Antibody Fv design against an HTH arsR-type protein

The starting design was an antibody Fv that lay across loop, helix and strand segments of an HTH arsR-type domain-containing protein from unclassified Tessaracoccus. The target sequence may represent one domain of that protein. All structures and outcomes here came from computation, with nothing measured in a lab.

Target: MCPVKRHEIAFPPAANQLDVAAGLFRAMADPTRLLLMVALLRAELSVGELVERCGRPQSTVSRQLAVLRQAGLLTARRDGAHVHYRLTNIHVADMLTQALGHAEHLAGNLPHDHASE

Starting design: VH: DVQLQESGPSLVKPSQTLSLTCSVTGDSNSFFLLSWIRKFPGNRLEYMGYVLVRRGTYYNPSLKSRISITRDTSKNQYYLDLNSVTTEDTATYYCANNGNRYWGQGTLVTVSA VL: DIVLTQSPATLSVTPGNSVSLSCRASQSVGVEFHWYQQKSHESPRLLIKYAKSRLSGIPSRFRGRGRGTRFRLSINSVETEDFGMYFCQQDLKDPYTFGGGTKLEIK

Computed backbone of the complex, before any changes:
């Protein structure tokens, strides 16, 4: 019988892996930064578009984007006269959506099953 | 630059399944929501559904029992299957991503006997 | 479903004049609202996202405004390349919906 290939994480994981992962969670541990990341799930956006969608001052949005980018959660590119941001990759997007899906369940909202959609 | 292209049959018989492929090339990002949108004769647009990061899919309730949207991340391809088609499914079909910034050129599918 | 009602259905204009297109939502969509242009035999082209944000390469004569349930697209000094269909779209609530369109045509 052929073994089924499994996705496993070593125990213990490498020490630097734990440090990097902790850094990612610290950068995400803020409602404004989470809101910015959610806005970026559907499209890349400029600072101005993030300001309009999130209802926060531009200086706040710019500062929070820098925190997320420094942690490796966002990348930036120039699009015409403006810089646009996007989530770094599918793993970042996946982590964000799983965290928010579980948070929705804990907040007592009627479930919308994020894993099935 | 990102490029999207729809491919598949241009003619489908009633009661069959319409199957289309959206191929994404260039500086694409596979985590963006990819949408299927169709335009009927008479310029009416309908948002058919989308696929998101973790196989999260949403289908327009008008199509829910007939539609399937899937993807192959290794090929950066997305698939639309629409079952049990009728002549009312005759339309130009588009895929779009990145907040609908990028669109395919569209493919006209005619459903007739 | 959130219904988007565009008016007028057809707008005839002489190049050089200015026009305004309306879109009304049956319930608030905040700023999750977008404008598209579609010319004959072309794919839709996103002009303005989030009610007022022009995409790169869209001329400044296009201006979007509004929030909630009432939105407008203005085109100052219409040029011949501006003729075609204009659609509004919301993506606040599933299913995402489009308006019925406004045809901008030469008078």
């Amino acid at each position: 019988m052929c073994p089924v290939k499994r996705h496993e994480i070593a125990f213990p994981p490498a020490a630097n892996q734990l440090d990097v992962a902790a850094g990612l969670f610290r950068a995400m541990a803020d409602p404004t930064r989470l809101l910015l990341m959610v806005a970026l799930l559907r499209a890349e956006l400029s600072v101005g578009e993030l300001v309009e969608r999130c209802g926060r001052p531009q200086s706040t949005v710019s500062r929070q984007l820098a925190v997320l980018r420094q942690a490796g959660l966002l990348t930036a590119r120039r699009d015409g006269a403006h810089v646009h941001y996007r989530l770094t990759n599918i793993h970042v997007a996946d982590m964000l959506t799983q965290a928010l899906g579980h948070a929705e369940h804990l907040a007592g909202n009627l479930p919308h099953d994020h894993a099935s959609e | 630059d990102v490029q999207l292209q729809e491919s598949g049959p241009s003619l489908v018989k009633p009661s069959q399944t319409l199957s289309l492929t959206c191929s994404v090339t260039g500086d694409s990002n596979s985590f963006f929501l990819l949408s299927w949108i169709r335009k009927f004769p008479g310029n009416r647009l309908e948002y058919m559904g989308y696929v998101l990061v973790r196989r999260g899919t949403y289908y327009n309730p008008s199509l829910k029992s007939r539609i399937s949207i899937t993807r192959d991340t290794s090929k950066n391809q997305y698939y639309l299957d629409l079952n049990s088609v009728t002549t009312e499914d005759t339309a130009t079909y588009y895929c779009a991503n990145n907040g609908n910034r990028y669109w395919g050129q569209g493919t006209l599918v005619t459903v007739s006997a | 479903d959130i219904v988007l009602t565009q008016s007028p259905a057809t707008l005839s204009v002489t190049p050089g004049n200015s026009v305004s297109l309306s879109c009304r939502a049956s319930q608030s969509v905040g700023v999750e609202f977008h404008w598209y242009q579609q010319k004959s035999h072309e794919s839709p082209r996103l002009l303005i996202k989030y009610a007022k944000s022009r995409l790169s390469g869209i001329p400044s004569r296009f201006r979007g405004r509004g929030r909630g349930t009432r939105f407008r697209l203005s085109i100052n000094s219409v040029e011949t390349e501006d003729f075609g269909m204009y659609f509004c779209q919301q993506d606040l609530k599933d299913p995402y919906t489009f308006g019925g369109g406004t045809k901008l045509e030469i008078k």

Binder residues are marked HC (heavy chain) or LC (light chain), and unmarked residues belong to the target. Numbering runs sequentially along each chain, without an antibody numbering scheme.

HC F32 and HC L33 rested against the target loop around R42, while HC F31 covered L87, N89, I90 and A93. LC Y50 lay against L45 and R53, and salt bridges joined the LC to the helical residues E49, E52 and R53. Each candidate was made from, and compared with, the best design so far, called the reference, which at first was the starting design.

The first candidate changed HC R to S at position 54, in CDR-H2, and was expected to bind about as well as the reference. Arginine had lain against D94 and Q98, forming a salt bridge with D94. Serine instead made a backbone hydrogen bond to D94 and another hydrogen bond to T97, which may have offset the lost charge pair.

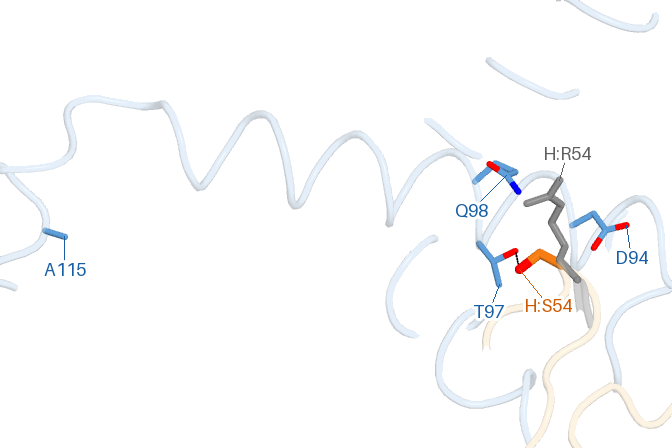
HC R to S at position 54 is shown near target D94, T97 and Q98, with the old side chain gray, the new one orange and target residues blue. In every panel, a dashed line is a polar contact in that particular model; the text counts only contacts that most of the models share.

HC G to L at position 99, in CDR-H3, left the expected binding essentially unchanged. Both residues hydrogen bonded to R42 from backbone to backbone, which requires no particular side chain. The pose shifted, bringing HC L52 against T97 but breaking the salt bridge between HC D27 and R86.

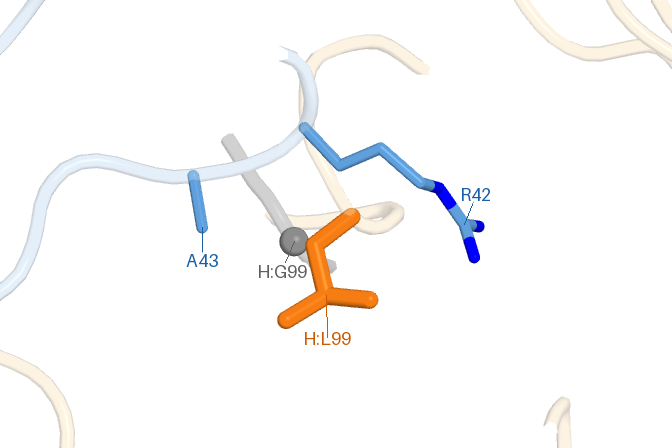
HC G to L at position 99 is shown beside target R42 and A43.

With HC N to G at position 98, also in CDR-H3, the candidate was expected to be neither a stronger nor a weaker binder. Asparagine's hydrogen bond to the E44 backbone disappeared, and glycine only grazed R42 and A43. HC F32 took over from HC F31 against L87, N89 and I90, so that patch stayed covered.

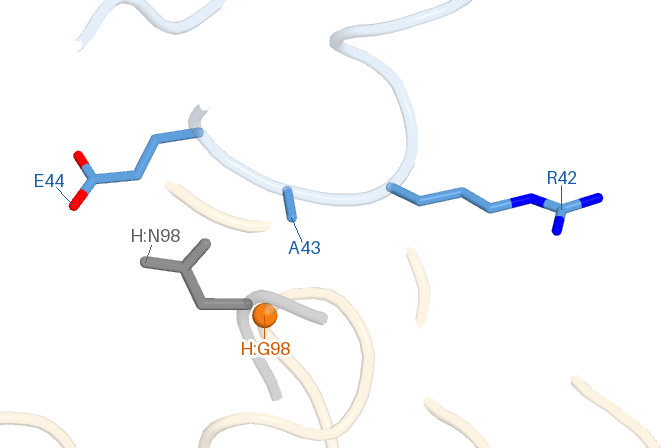
HC N to G at position 98 is shown with target R42, A43 and E44.

Changing HC Y to W at position 102 made no appreciable difference to the predicted binding. Neither aromatic residue kept a steady hold on the target from this CDR-H3 site, so the larger ring apparently had little to add. Elsewhere, HC F31 traded L87, N89 and I90 for E44.

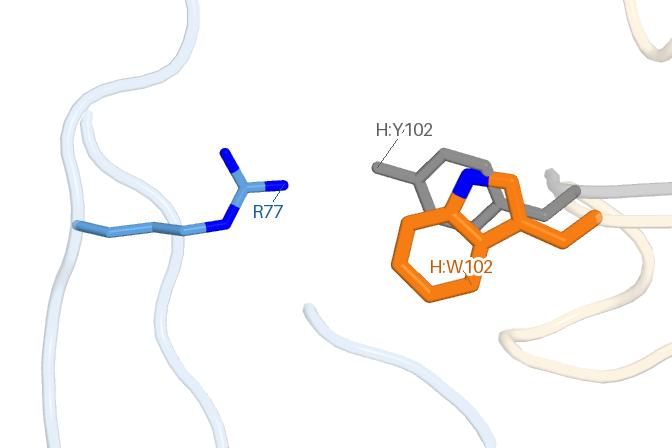
HC Y to W at position 102 is shown near target R77.

The candidate with HC D to E at position 27, in CDR-H1, was expected to match the reference. Both acids formed a salt bridge with R86 on the target strand. The two long, flexible side chains could probably absorb the extra methylene group.

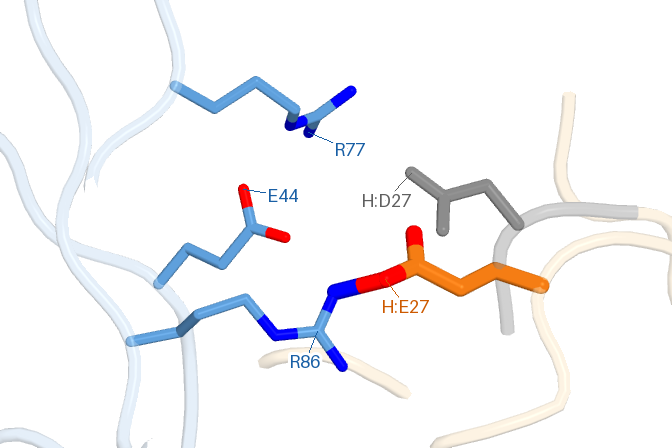
HC D to E at position 27 is shown with target E44, R77 and R86.

LC V to Y at position 31, in CDR-L1, was expected to give a weaker binder. Valine had sat against E52, whereas the tyrosine candidate could not be placed on the target with confidence. A bulky ring may have crowded the helix, though there was no dependable structure to confirm this.

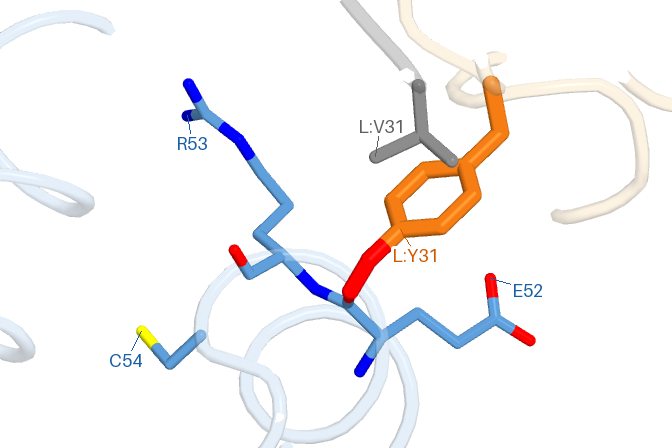
LC V to Y at position 31 is shown beside target E52 and R53.

A weaker binder was expected from HC N to K at position 98. Lysine lay against E44 and formed a salt bridge with it, replacing asparagine's hydrogen bond to that residue's backbone. HC F32 again displaced HC F31 around I90. Since glycine had been tolerated, the lost hydrogen bond alone did not explain the result. Fitting a long, charged side chain here may have cost more than the salt bridge returned.

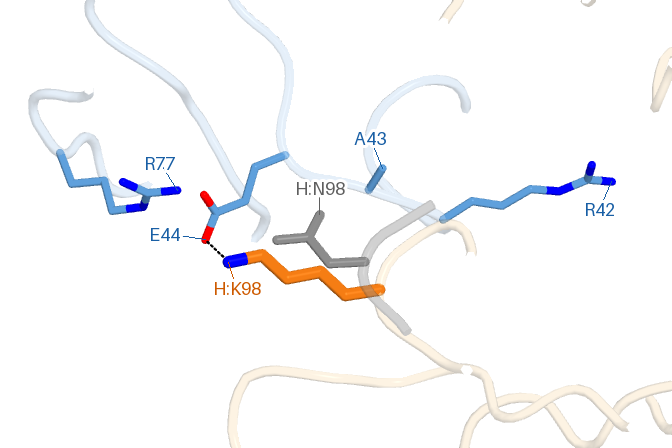
HC N to K at position 98 is shown with target R42, A43 and E44.

After LC Y to R at position 50, in CDR-L2, the candidate was expected to bind more weakly. Tyrosine had rested on L45 and R53 and hydrogen bonded to R53, but with arginine no reliable binding arrangement emerged. The mutation removed an aromatic surface and put a positive charge near R53, either of which might have hurt.

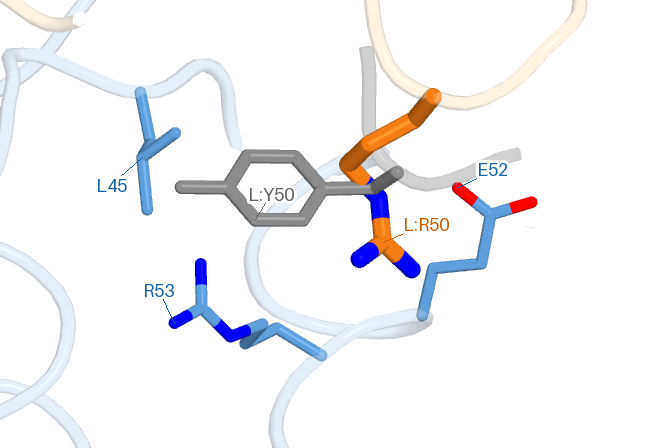
LC Y to R at position 50 is shown near target L45, E52 and R53.

LC Y to H at position 50 was expected to make a weaker binder, and the placement of the Fv was again uncertain. Histidine retains a ring but is shorter and more polar. The two substitutions together suggested that tyrosine's combination of a broad nonpolar face and a hydroxyl group suited L45 and R53.

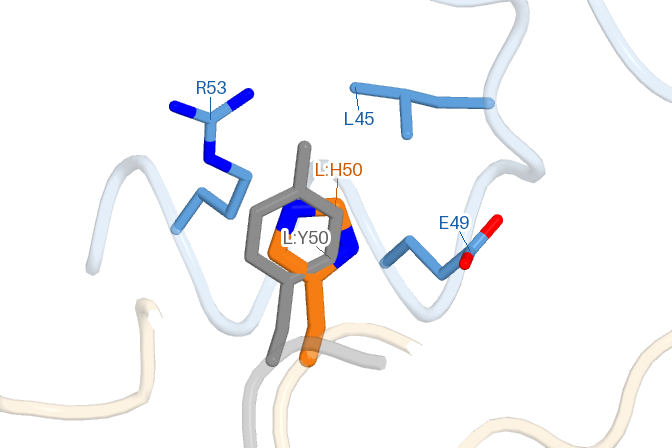
LC Y to H at position 50 is shown near target L45, E49 and R53.

The candidate carrying HC L to F at position 33, in CDR-H1, was expected to be a stronger binder and became the reference. Like leucine, phenylalanine lay against R42. The neighbouring residues rearranged, with HC S30 hydrogen bonding to R86 and HC F31 leaving L87, N89 and I90 for R86. An aromatic ring can pair well with arginine, but the benefit might equally have come from reshaping the loop.

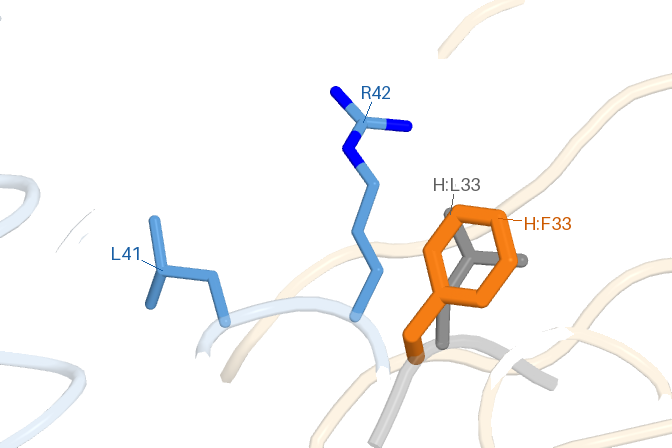
HC L to F at position 33 is shown beside target L41 and R42.

On the HC F33 reference, HC G to L at position 99 was expected to yield a weaker binder. The backbone hydrogen bond to R42 survived, and leucine added contact with A43. However, HC F31 came away from R86 and LC Y50 from E49, suggesting that the added bulk disturbed the fit of both chains.

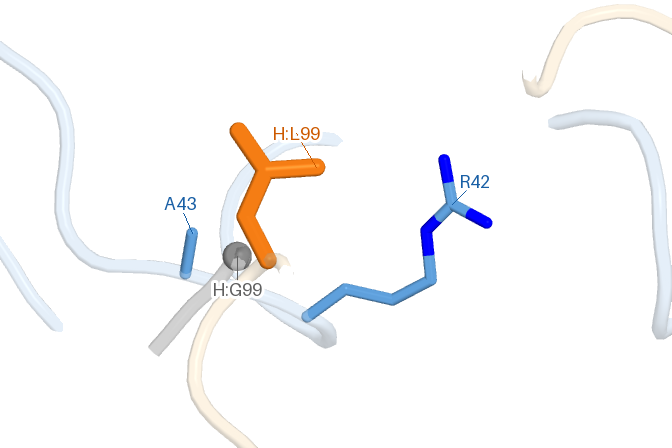
HC G to L at position 99 is shown with target R42 and A43.

HC F to P at position 33 was expected to produce a stronger binder, and it was carried forward as the reference. Proline still rested on R42, but the pose shifted. HC F31 returned to L87, N89 and I90, while it and HC S30 released R86. Proline restricts the backbone and may have held CDR-H1 in a favorable shape. An aromatic ring against R42 was evidently not required.

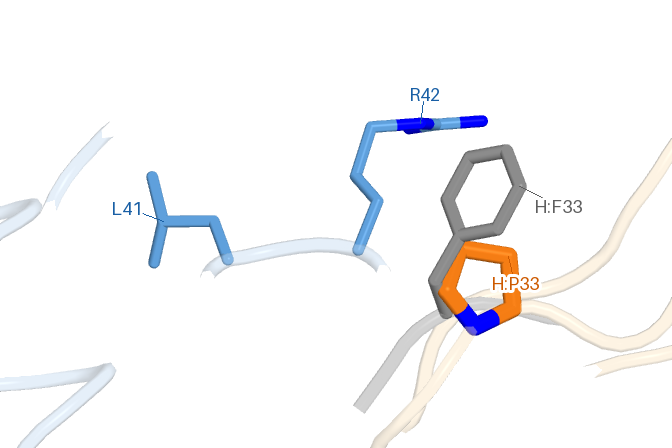
HC F to P at position 33 is shown beside target L41 and R42.

Made on the HC P33 reference, HC G to L at position 99 was expected to give a much weaker binder. Both residues only brushed R42 and A43, so the changes lay elsewhere. HC N98 stopped resting on E44, and HC R101 lost its hydrogen bond to the E44 backbone and its salt bridge with E49. New polar contacts from HC Y50, LC K49 and LC S53 did not compensate. Glycine's small size or flexibility seemed to matter more as position 33 changed.

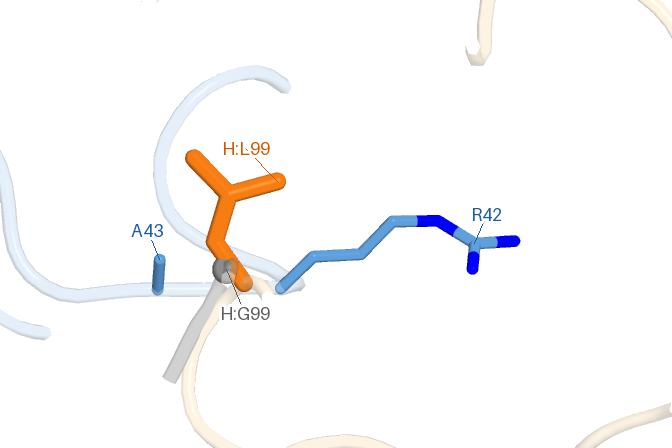
HC G to L at position 99 is shown near target R42 and A43.

With HC R to S at position 54 on this reference, a weaker binder was expected. Arginine had lain along I90 and paired with D94, while serine made no lasting target contact. The substitute hydrogen bonds seen in the starting background were absent, which probably explained the different result.

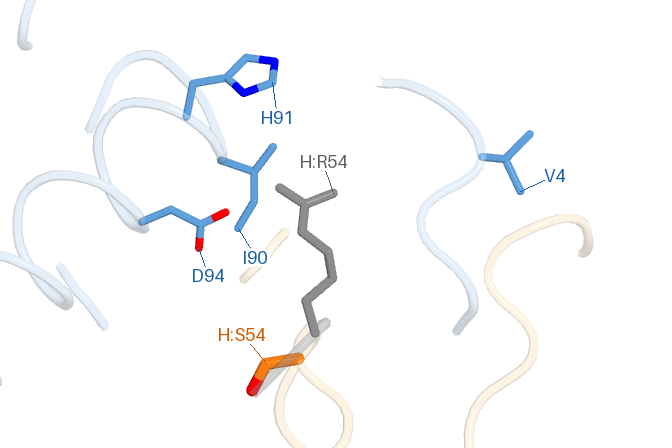
HC R to S at position 54 is shown with target I90, H91 and D94.

LC V to I at position 31 left the candidate an expected weaker binder. Valine now rested on R53 in the reference, but isoleucine touched E52 instead. Although LC K52 gained a salt bridge with E52, LC E32 lost its packing on R53, LC K49 its packing on E49, and LC S53 its hydrogen bond to the G48 backbone. One extra carbon may have been enough to unsettle the LC along this helix.

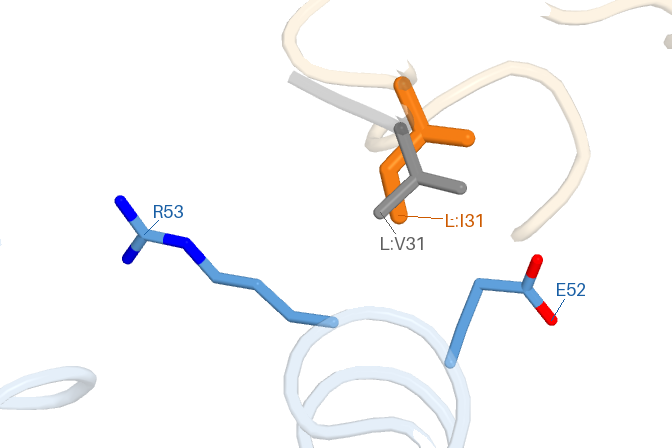
LC V to I at position 31 is shown beside target E52 and R53.

The candidate with LC V to L at position 31 was expected to bind more weakly than the reference. Leucine also moved from R53 to E52, with the same salt bridge gained and the same packing lost by LC E32 and LC K49. Tyrosine, isoleucine and leucine all exceed valine in size, so limited room was a plausible common cause.

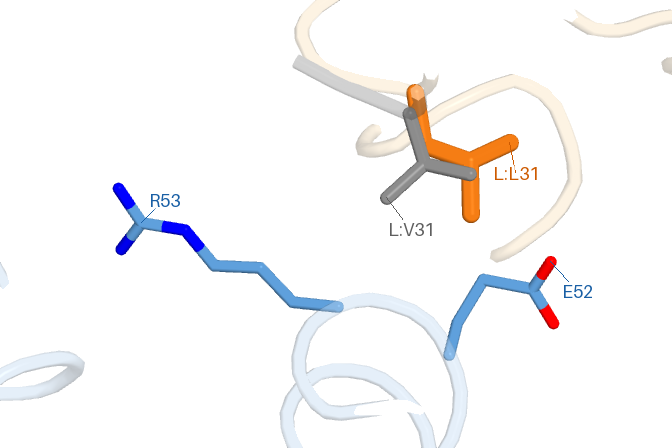
LC V to L at position 31 is shown beside target E52 and R53.

For HC G to V at position 56, in CDR-H2, the expectation was a weaker binder. Glycine had no consistent target contact, and valine merely skimmed T97, yet the pose shifted. HC F32 left L41, HC R54 left I90 and HC N98 lost its packing on E44, while HC L52, HC V53 and HC G99 gained contacts. The branched side chain may have disfavored a loop shape that glycine allowed.

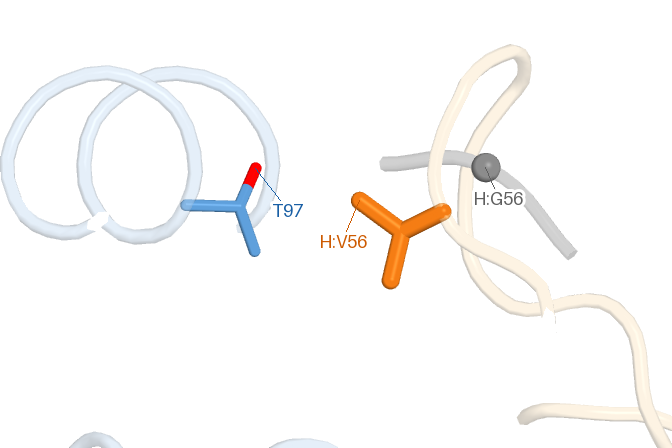
HC G to V at position 56 is shown near target T97, with the old binder laid onto the new pose.

HC N to A at position 98 was expected to result in a weaker binder. Asparagine had nestled against A43 and E44 and hydrogen bonded to the E44 backbone, whereas alanine hardly reached R42 and A43. A new contact between LC S56 and H82 did not make up for this. Since glycine had been tolerated in the starting design, asparagine's contacts may have counted for more in this pose.

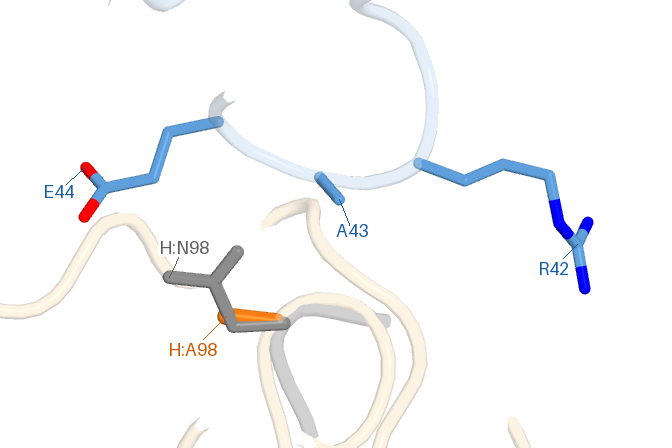
HC N to A at position 98 is shown with target R42, A43 and E44.

The best design overall differed from the start only by HC L to P at position 33, reached through phenylalanine. It was expected to be a much stronger binder than the starting design, although its predicted interface was only moderately confident.

Final design: VH: DVQLQESGPSLVKPSQTLSLTCSVTGDSNSFFPLSWIRKFPGNRLEYMGYVLVRRGTYYNPSLKSRISITRDTSKNQYYLDLNSVTTEDTATYYCANNGNRYWGQGTLVTVSA VL: DIVLTQSPATLSVTPGNSVSLSCRASQSVGVEFHWYQQKSHESPRLLIKYAKSRLSGIPSRFRGRGRGTRFRLSINSVETEDFGMYFCQQDLKDPYTFGGGTKLEIK

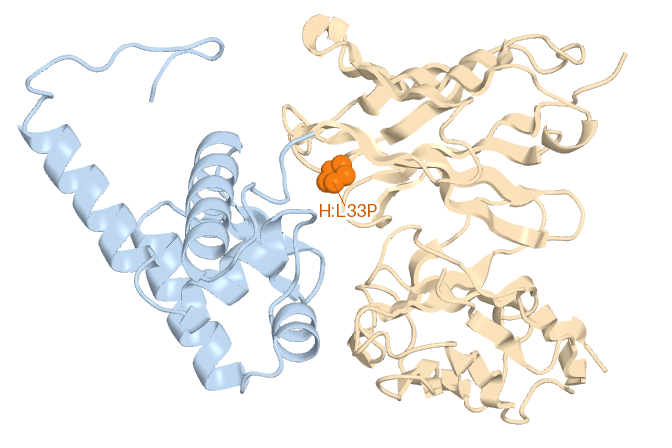
The whole final complex is shown with the target pale blue, the binder pale orange and the side chain that differs from the start as orange spheres.

The predictions favored a binder that gripped the target's R42 to E44 loop and the helices on either side. At the loop, they favored proline at HC 33 over phenylalanine or leucine, with asparagine at HC 98 bonding to the E44 backbone. HC F32 covered this loop and HC F31 the patch around I90, although neither ring was mutated. A long, positive side chain at HC 54 suited I90 and D94 in the final pose. On the LC side, tyrosine at LC 50 was preferred against L45 and R53, with compact valine at LC 31.

The predictions argued against replacing glycine with leucine at HC 99 or valine at HC 56, enlarging LC 31, or putting arginine or histidine at LC 50. New salt bridges at the expense of the existing fit brought no predicted benefit, and mutations tolerated in one pose could not be assumed harmless in another.